Biochemist: An arginine on one of the target's helices faces both an aspartate and a tyrosine of our antibody Fv. The target is a DUF982 domain-containing protein from Pseudomonadota, possibly just one domain of it.

Target: MADRPFRNPLLAKLDETSHYTIRSAWEGLEYLLRYWRGVENTSYRLAVHLCRDAVDGWTPPERAREALRRALDAAGLSIPNP

Starting Fv: VH: QVQLQESGPGLVKPSETLSLTCTVSGGSINLKYEYLGWIRQPPGKGLEWIGSIDQDGRTFYNPSLKSRVTISVDTSKNQFSLKMNSMTAADTAVYYCARDELLFGFESRSGFSGLFEYWGQGTLVTVSS VL: QSALTQPPSVSGAPGQRVAISCTGSSANIGAGQAVHWYQQLPRTAPKLLIYGNNNRASGVPDRFSGSQSGTSASLVITGLQPEDEADYFCQSVDKSLRAYVFGTGTKVTVL

Computed backbone of the complex, before any changes:
């Protein structure tokens, strides 16, 4: 599988009562491209690009995870871990 | 349906610059989740990826061609352009634009990129004096 | 040197099975990068046939199948039909080159 997992998943809002557990750059792309409800600003675009680069094997998955975390936080879509 | 159409000259003189445009229309006109790739095929030969660009202008180039290639986007016209300097007879080929639609890969729920699902008809570019 | 190598040609009679190999390396298929397959009929643009190693694109008959093992991939056509006579290209991502790479291509001839 080309889809290497993050060391720790990210939790992201889908709606008011449900969430997406993002375990990899590929799942990050799915969330960003299918389920994103925030503003598509510079941090969003960077997250898309780095998640795609990680899927291609051109950047470490943890770099994509950090960009994704920042985009989620900036959009108010992150869910803290318990 | 998404449609891709290449346009540009069919004949280029040696040492001159090739300039091609790809117009994206139909279906999904929103280009924010897709990369446009340029791919060429010399007559009777295989396919070579030239480079790709997204609507934000982020480019990736085949390292073997990078020094001669510029790909650009005009989002107001849904157009992508290819410029290739210093053309030689070896650059005679059919040039295709093709669309790497990231959402297509997600329908399979498999982790892929570089997946060219939509292709233009291609345009033959001949390098001759 | 091509990053993905295919046999130049394969052939079979109608109804038979043919297989097309795509040999890569640890920098592409061996690194877990997916393999896509394209069919190119004469004087036409390539058409996506198989994606993500083994998923058929929309409208592709089930006699086409793909697989991957180690550093190589394979496209299999069962029940070979005259309309399958075409060129077939594999494609993957190469981590070392930072490039999308196509295989050398295989012409399938229906006897």
């Amino acid at each position: 599988m080309a889809d290497r997992p993050f060391r720790n998943p990210l939790l992201a809002k889908l709606d008011e009562t449900s969430h997406y557990t993002i375990r990899s750059a590929w799942e990050g792309l799915e969330y960003l491209l299918r389920y994103w409800r925030g503003v598509e600003n510079t941090s969003y675009r960077l997250a898309v690009h780095l998640c795609r680069d990680a899927v291609d094997g051109w950047t470490p998955p943890e770099r994509a995870r950090e960009a994704l975390r920042r985009a989620l936080d900036a959009a108010g879509l992150s869910i803290p871990n318990p | 349906q998404v449609q891709l159409q290449e346009s540009g000259p069919g004949l280029v003189k040696p040492s001159e610059t090739l300039s091609l445009t790809c117009t994206v229309s139909g279906g999904s006109i929103n280009l924010k989740y897709e990369y446009l790739g340029w791919i060429r095929q010399p007559p009777g030969k295989g396919l070579e990826w030239i480079g790709s660009i997204d609507q934000d202008g982020r480019t990736f180039y085949n390292p073997s061609l990078k020094s001669r290639v510029t790909i650009s986007v005009d989002t107001s016209k849904n157009q992508f352009s290819l410029k290739m300097n210093s053309m030689t007879a070896a650059d005679t080929a059919v040039y295709y634009c093709a669309r790497d639609e990231l959402l297509f890969g997600f329908e399979s729920r498999s982790g892929f990129s570089g997946l060219f699902e939509y292709w233009g008809q291609g345009t033959l570019v001949t390098v001759s004096s | 040197q091509s990053a993905l190598t295919q046999p130049p040609s394969v052939s079979g009679a109608p109804g038979q099975r043919v297989a097309i190999s795509c040999t890569g390396s640890s920098a592409n298929i061996g690194a877990g990068q997916a393999v896509h397959w394209y069919q190119q009929l004469p004087r036409t643009a390539p058409k996506l046939l198989i994606y993500g190693n083994n998923n058929r694109a929309s409208g592709v008959p089930d006699r086409f199948s793909g697989s991957q093992s180690g550093t190589s991939a394979s496209l299999v056509i069962t029940g070979l039909q005259p309309e399958d006579e075409a060129d077939y290209f594999c494609q993957s991502v190469d981590k070392s080159l930072r490039a999308y790479v196509f295989g050398t291509g295989t012409k399938v001839t229906v006897l």

Structural biologist: That is target Arg52. HC and LC mark the antibody's heavy and light chains, each numbered sequentially, and unmarked residues are the target's. The structures are models, so every effect on binding is a prediction, not a measurement.

Biochemist: The starting design is our reference. What about HC p.Tyr35Asn with HC p.Phe112Trp? HC Tyr35 rests against Arg52, and HC Phe112 grazes Trp26 and Val55.

Structural biologist: Predicted binding is much weaker. The model finds no reliable placement, so there are no new contacts to explain it or separate the mutations.

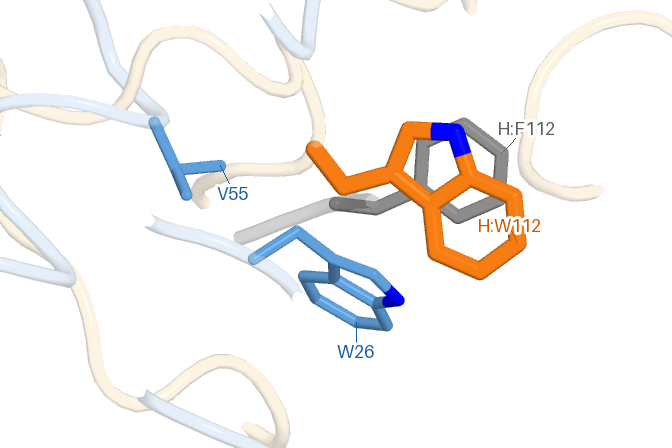
HC p.Phe112Trp overlaid on the reference pose near Trp26 and Val55, with the old side chain gray, the new one orange and target residues blue. These views use one predicted model apiece and draw its polar contacts as dashes; the discussion ignores those that don't recur across predictions.

Biochemist: And HC p.Phe60Asn with HC p.Leu103Asp? The old side chains lie against Trp58 and Leu33, respectively.

Structural biologist: The calculation strongly disfavors the pair, and the pose is again uncertain. Replacing hydrophobic contacts with polar groups may be costly, but either mutation could be responsible.

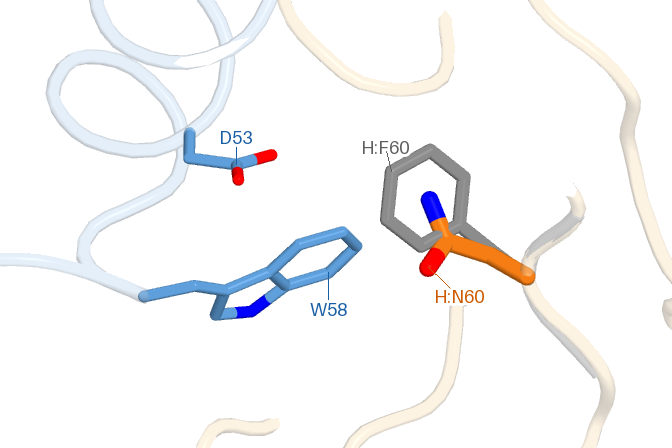
HC p.Phe60Asn overlaid on the reference pose, with Asp53 and Trp58.

Biochemist: Take HC p.Tyr35Arg, at the Arg52 contact, with HC p.Ser110Lys, where the backbone hydrogen-bonds to Trp26.

Structural biologist: This is a better predicted binder and becomes the reference. HC Arg35 lies against Arg52 and forms salt bridges with Asp53 and Asp56, which plausibly offset the like charges. HC Lys110 only brushes Trp26, though its share is not isolated.

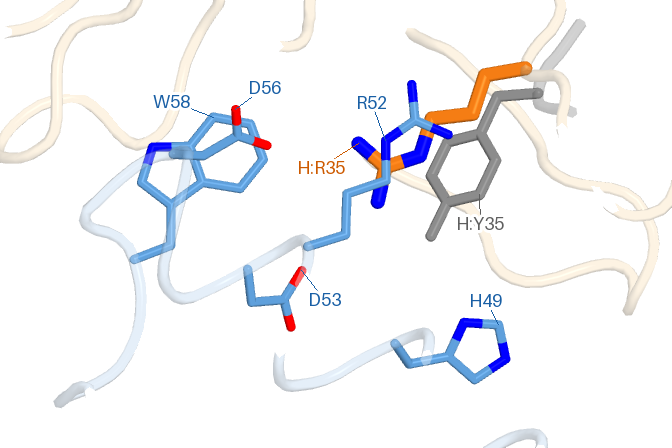
HC p.Tyr35Arg with His49, Arg52, Asp53, Asp56 and Trp58.

Biochemist: HC Leu102 in CDR-H3 contacts Leu33 and Arg52. What does HC p.Leu102Phe do?

Structural biologist: Predicted binding is about the same, so the leucine stays. The ring keeps Arg52 and trades Leu33 for Leu29. HC Phe104 gains packing while HC Arg35 loses its bridge to Asp56, so the changes may cancel.

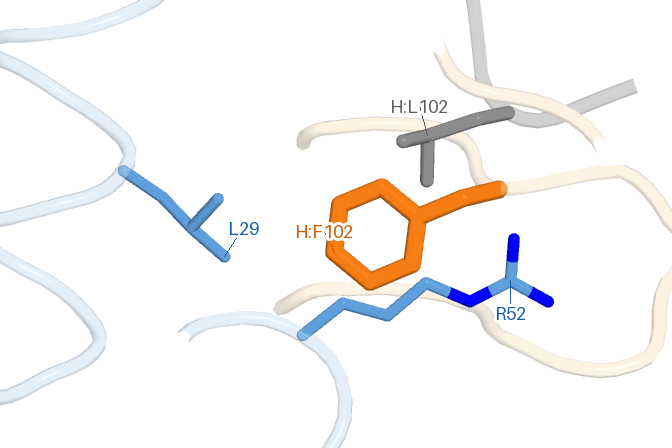
HC p.Leu102Phe with Leu29 and Arg52, the old binder overlaid on the new pose.

Biochemist: What about HC p.Arg58Tyr with HC p.Phe112Leu? The arginine lies on His49 and pairs with Asp53, while the phenylalanine skims Trp26.

Structural biologist: The design is predicted to bind worse. HC Tyr58 keeps His49 but offers Asp53 a hydrogen bond in place of a salt bridge. That may be the cost, since HC Leu112 still skims Trp26.

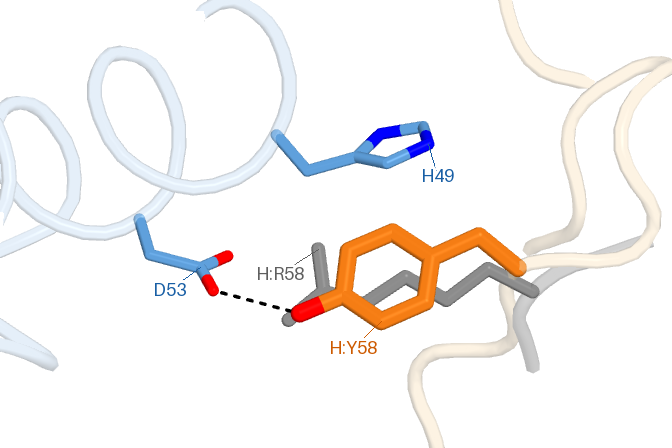
HC p.Arg58Tyr with His49 and Asp53.

Biochemist: LC Gln33 hydrogen-bonds to the backbone of Val55 and Asp56. How does LC p.Gln33Val fare?

Structural biologist: The calculation disfavors it. Valine makes no lasting contact, probably because it is too short to reach, and CDR-H3 packing rearranges too.

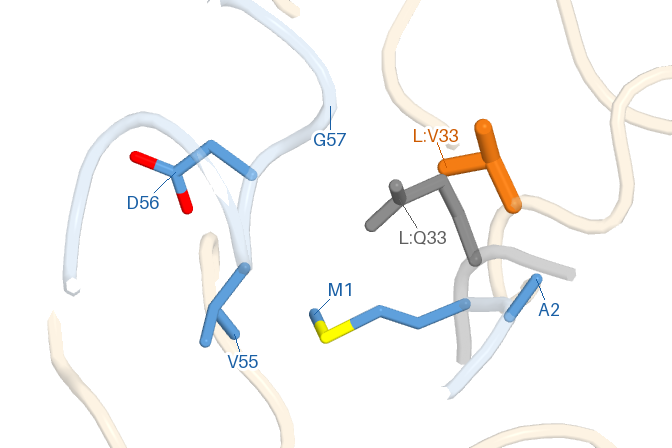
LC p.Gln33Val with Met1, Ala2, Val55, Asp56 and Gly57.

Biochemist: Consider HC p.Arg35His with HC p.Phe106Tyr. The arginine bridges Asp53 and Asp56, and the phenylalanine covers Trp26, Leu29, Glu30, Leu33 and Arg34.

Structural biologist: Predicted binding is weaker. HC His35 still touches Arg52 but lacks the salt bridges, and HC Tyr106 has no stable hold on the target. Either loss could matter.

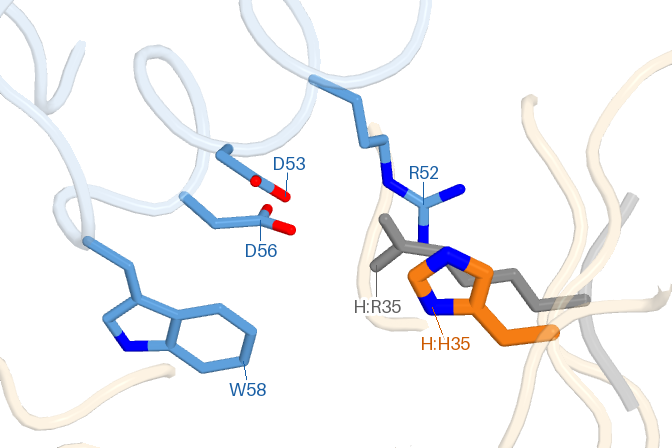
HC p.Arg35His with Arg52, Asp53, Asp56 and Trp58.

Biochemist: And HC p.Gln55Phe with HC p.Leu103Arg? The glutamine has no consistent contact, and the leucine touches Leu33.

Structural biologist: The calculation favors this design, making it the reference. HC Phe55 settles against Arg45, Val48 and His49, while HC Arg103 lets go of the target. The ring's newly covered surface is the likelier source of the gain, though the mutations come together.

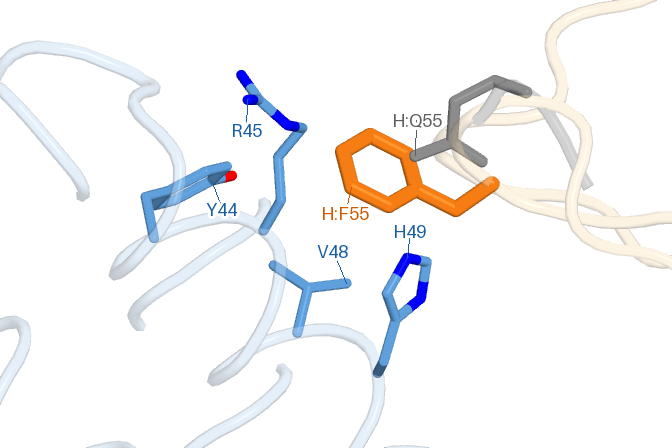
HC p.Gln55Phe with Tyr44, Arg45, Val48 and His49.

Biochemist: What of HC p.Asp56Lys with LC p.Gln33Tyr? The aspartate pairs with Arg45 and touches His49, and the glutamine now hydrogen-bonds to Arg4.

Structural biologist: That is a far poorer predicted binder. HC Lys56 merely grazes Thr42, and LC Tyr33 rests on Ala2 and Asp56. Reversing the charge beside Arg45 is a plausible cause, although the tyrosine may contribute.

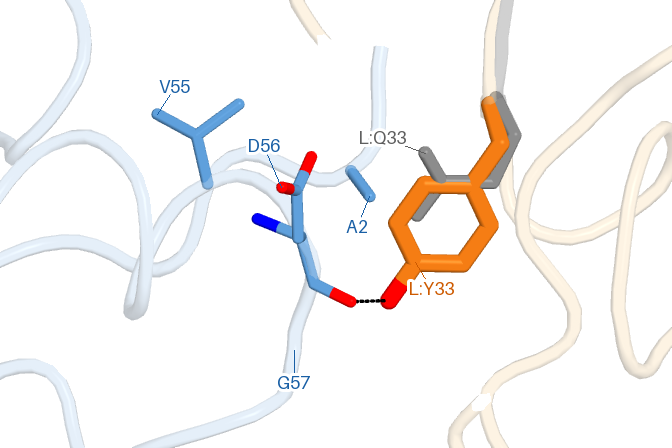
LC p.Gln33Tyr with Ala2, Val55, Asp56 and Gly57, the old binder overlaid on the new pose.

Biochemist: Take HC p.Tyr33Phe with HC p.Phe112Asn. The tyrosine lies on Leu33 and hydrogen-bonds to its backbone, while the phenylalanine brushes Ala2 and Trp26.

Structural biologist: It is predicted to bind better, and both mutations enter the reference. HC Phe33 contacts Leu33 and Arg34, and HC Asn112 hardly touches Trp26. HC Phe55 also gains Tyr44, and HC Lys110 settles on Trp26. Broader packing may outweigh the lost hydrogen bond.

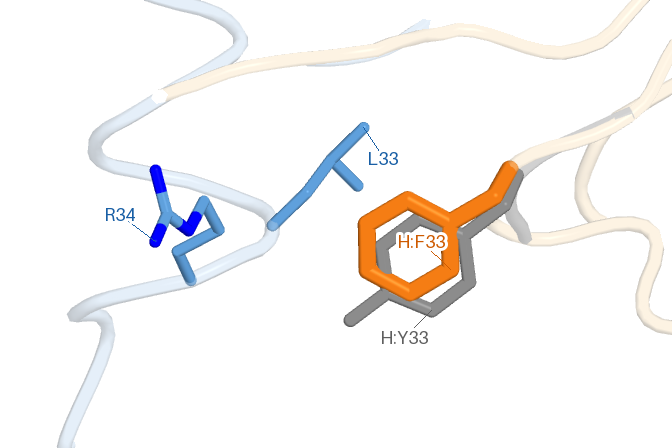
HC p.Tyr33Phe with Leu33 and Arg34.

Biochemist: And HC p.Lys32Tyr with HC p.Ser113Tyr? The lysine touches Leu33 and pairs with Glu40, and the serine hydrogen-bonds to Asp56.

Structural biologist: Predicted binding is far weaker. HC Tyr32 loses the salt bridge and only skims Glu40. HC Tyr113 reaches Trp26 and Val55, bonding to the latter's backbone, but its bulk may disturb neighbors, as HC Phe104 and HC Lys110 lose contacts.

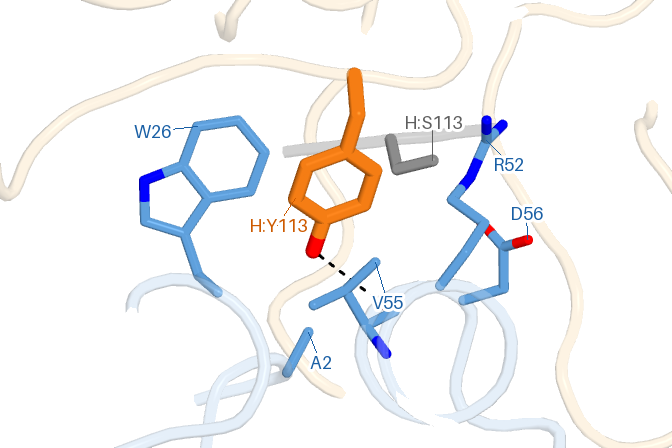
HC p.Ser113Tyr with Ala2, Trp26, Arg52, Val55 and Asp56.

Biochemist: In this reference LC Gln33 rests against Gly57. What does LC p.Gln33Met do?

Structural biologist: The prediction is essentially unchanged, and glutamine stays. Methionine keeps the Gly57 contact. Set beside valine, this suggests that reach matters more here than the amide.

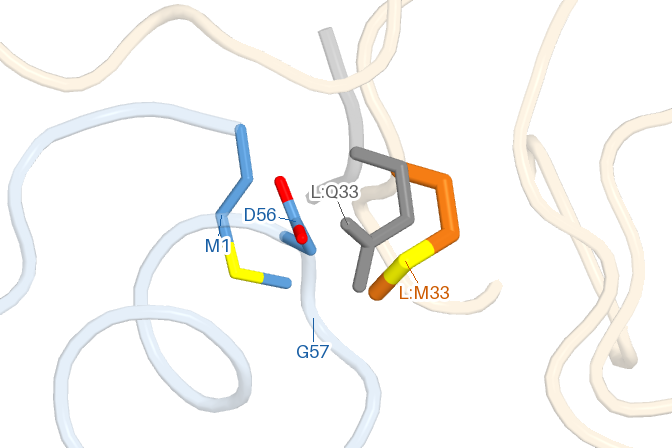
LC p.Gln33Met with Met1, Asp56 and Gly57.

Biochemist: What about HC p.Asp54Tyr with HC p.Ser113Tyr? The aspartate grazes Arg52, and the serine bonds to Asp56.

Structural biologist: The calculation heavily disfavors them. HC Tyr54 lies on Arg52, and HC Tyr113 contacts Trp26 and Val55 while bonding to Asp56. But HC Arg35 loses its bridge to Asp56 and HC Phe55 leaves His49, which suggests crowding. HC Tyr113 is suspect in both its designs, though never tested alone.

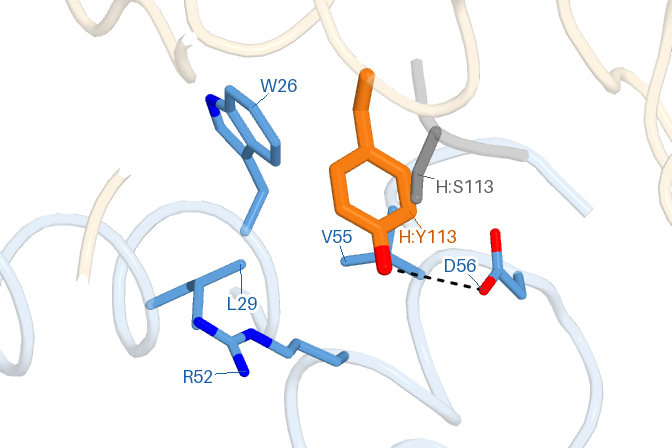
HC p.Ser113Tyr with Trp26, Leu29, Arg52, Val55 and Asp56.

Biochemist: HC Gly111 lightly touches Ala2, Asp3, Trp26 and Val55. How does HC p.Gly111Ile fare?

Structural biologist: It gives a poorer predicted binder. Isoleucine meets Leu29 and Val55, but the pose shifts and HC Phe55 loses Tyr44 and Arg45. The loop may need glycine's small size or flexibility.

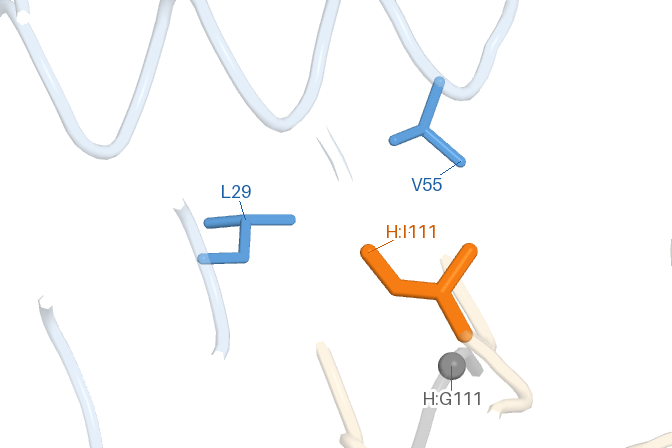
HC p.Gly111Ile with Leu29 and Val55, the old binder overlaid on the new pose.

Biochemist: Consider HC p.Phe33Val with HC p.Arg58Gln. The ring covers Leu33 and Arg34, and the arginine holds His49 and Asp53.

Structural biologist: The design is predicted to bind much worse. HC Val33 keeps only Leu33, HC Gln58 scarcely reaches His49 and has no salt bridge, and the binder moves. Both shorter side chains probably give up useful support.

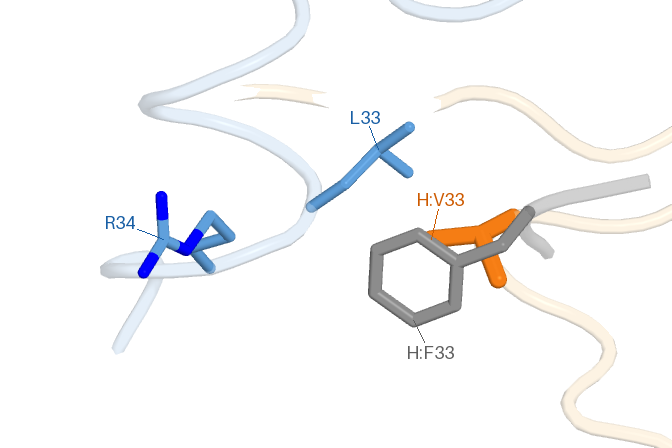
HC p.Phe33Val with Leu33 and Arg34.

Biochemist: And HC p.Arg58Lys, at that same His49 and Asp53 contact, with HC p.Ser108Lys, where serine brushes Trp26?

Structural biologist: Predicted binding is weaker. HC Lys58 preserves both interactions, and HC Lys108 makes no persistent contact. HC Phe106 takes over from HC Phe104 on Trp26, Leu29 and Glu30, but the contacts do not clearly explain the decline.

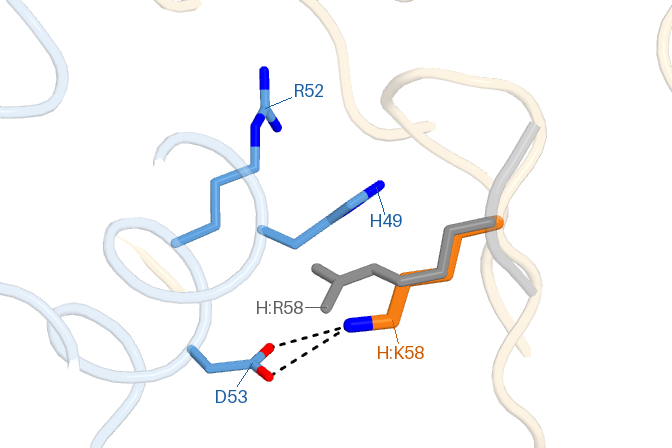
HC p.Arg58Lys with His49, Arg52 and Asp53.

Biochemist: What of HC p.Phe55Leu with LC p.Gly32Ser? The phenylalanine spans Tyr44, Arg45, Val48 and His49, with a backbone hydrogen bond to His49. The glycine grazes Met1.

Structural biologist: The calculation strongly disfavors this design. The pose changes, HC Leu55 comes off the target, and LC Ser32 just brushes Met1 and Ala2. Leucine probably cannot replace the broad ring, though the serine's effect is not separated.

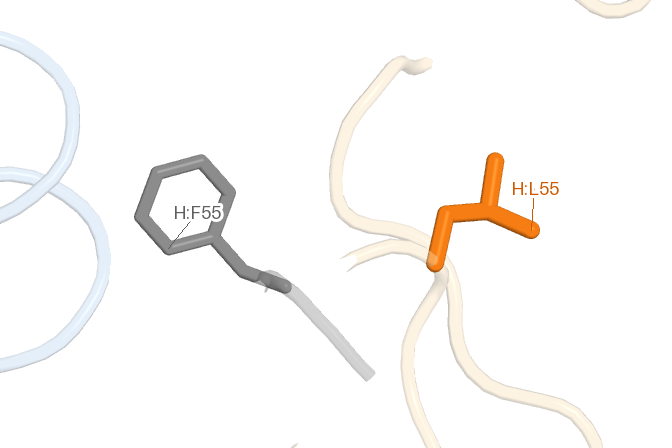
HC p.Phe55Leu, with the old binder overlaid on the new pose and no target residue near enough to draw.

Biochemist: LC Val93 in CDR-L3 sits against Trp58. What does LC p.Val93Pro do?

Structural biologist: Predicted binding is stronger, and it becomes the reference. Proline itself only skims Asp56 and Trp58. However, the LC Asp94 backbone gains a hydrogen bond to Trp58, and LC Tyr100 now rests on Asp56 and bonds to it. Proline may hold the loop in a shape that suits those neighbors.

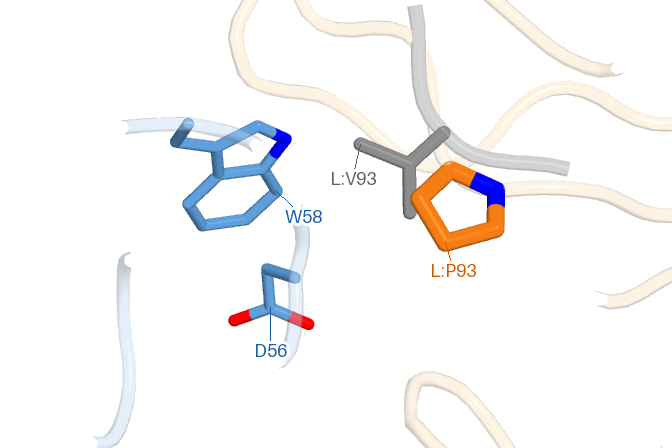
LC p.Val93Pro with Asp56 and Trp58.

Biochemist: Which design is best overall?

Structural biologist: That one, a far better predicted binder than the start, with a confidently modeled interface. It carries HC p.Tyr33Phe, p.Tyr35Arg, p.Gln55Phe, p.Leu103Arg, p.Ser110Lys and p.Phe112Asn, plus LC p.Val93Pro.

Final Fv: VH: QVQLQESGPGLVKPSETLSLTCTVSGGSINLKFERLGWIRQPPGKGLEWIGSIDFDGRTFYNPSLKSRVTISVDTSKNQFSLKMNSMTAADTAVYYCARDELRFGFESRKGNSGLFEYWGQGTLVTVSS VL: QSALTQPPSVSGAPGQRVAISCTGSSANIGAGQAVHWYQQLPRTAPKLLIYGNNNRASGVPDRFSGSQSGTSASLVITGLQPEDEADYFCQSPDKSLRAYVFGTGTKVTVL

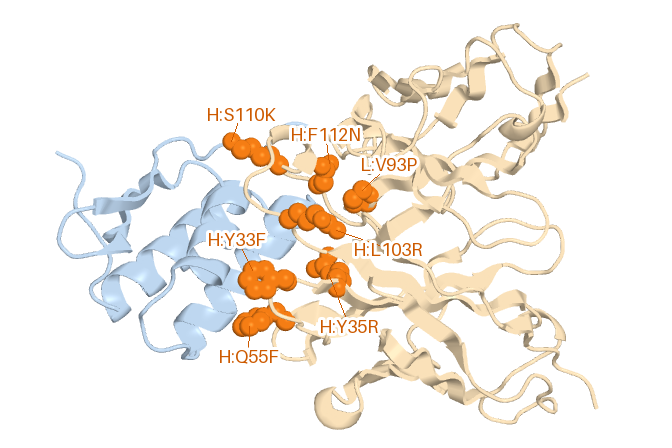
The final complex, with the target pale blue, the binder pale orange and side chains that differ from the start as orange spheres.

Biochemist: So what does this target want from a binder?

Structural biologist: The predictions favor matched charges along its helices. HC Arg35 pairs with Asp56, HC Arg58 and LC Arg98 with Asp53, HC Lys32 with Glu40, and HC Lys110 with Glu27. In return, HC Asp100 meets Arg52 and HC Asp56 meets Arg45.

They also favor rings on its broad surfaces: HC Phe55 across Tyr44, Arg45, Val48 and His49, HC Phe33 on Leu33 and Arg34, HC Phe104 along the helix from Trp26 to Arg34, and HC Phe60 and LC Tyr100 on Trp58. Proline suits LC position 93, and a long side chain seems to suit LC position 33.

They argue against reversing the charge facing Arg45, replacing HC Arg35 or HC Arg58, shrinking HC Phe33 or HC Phe55, and adding bulk at HC Gly111 or HC Ser113. Most of those cautions rest on paired mutations, so they are less certain for any single position.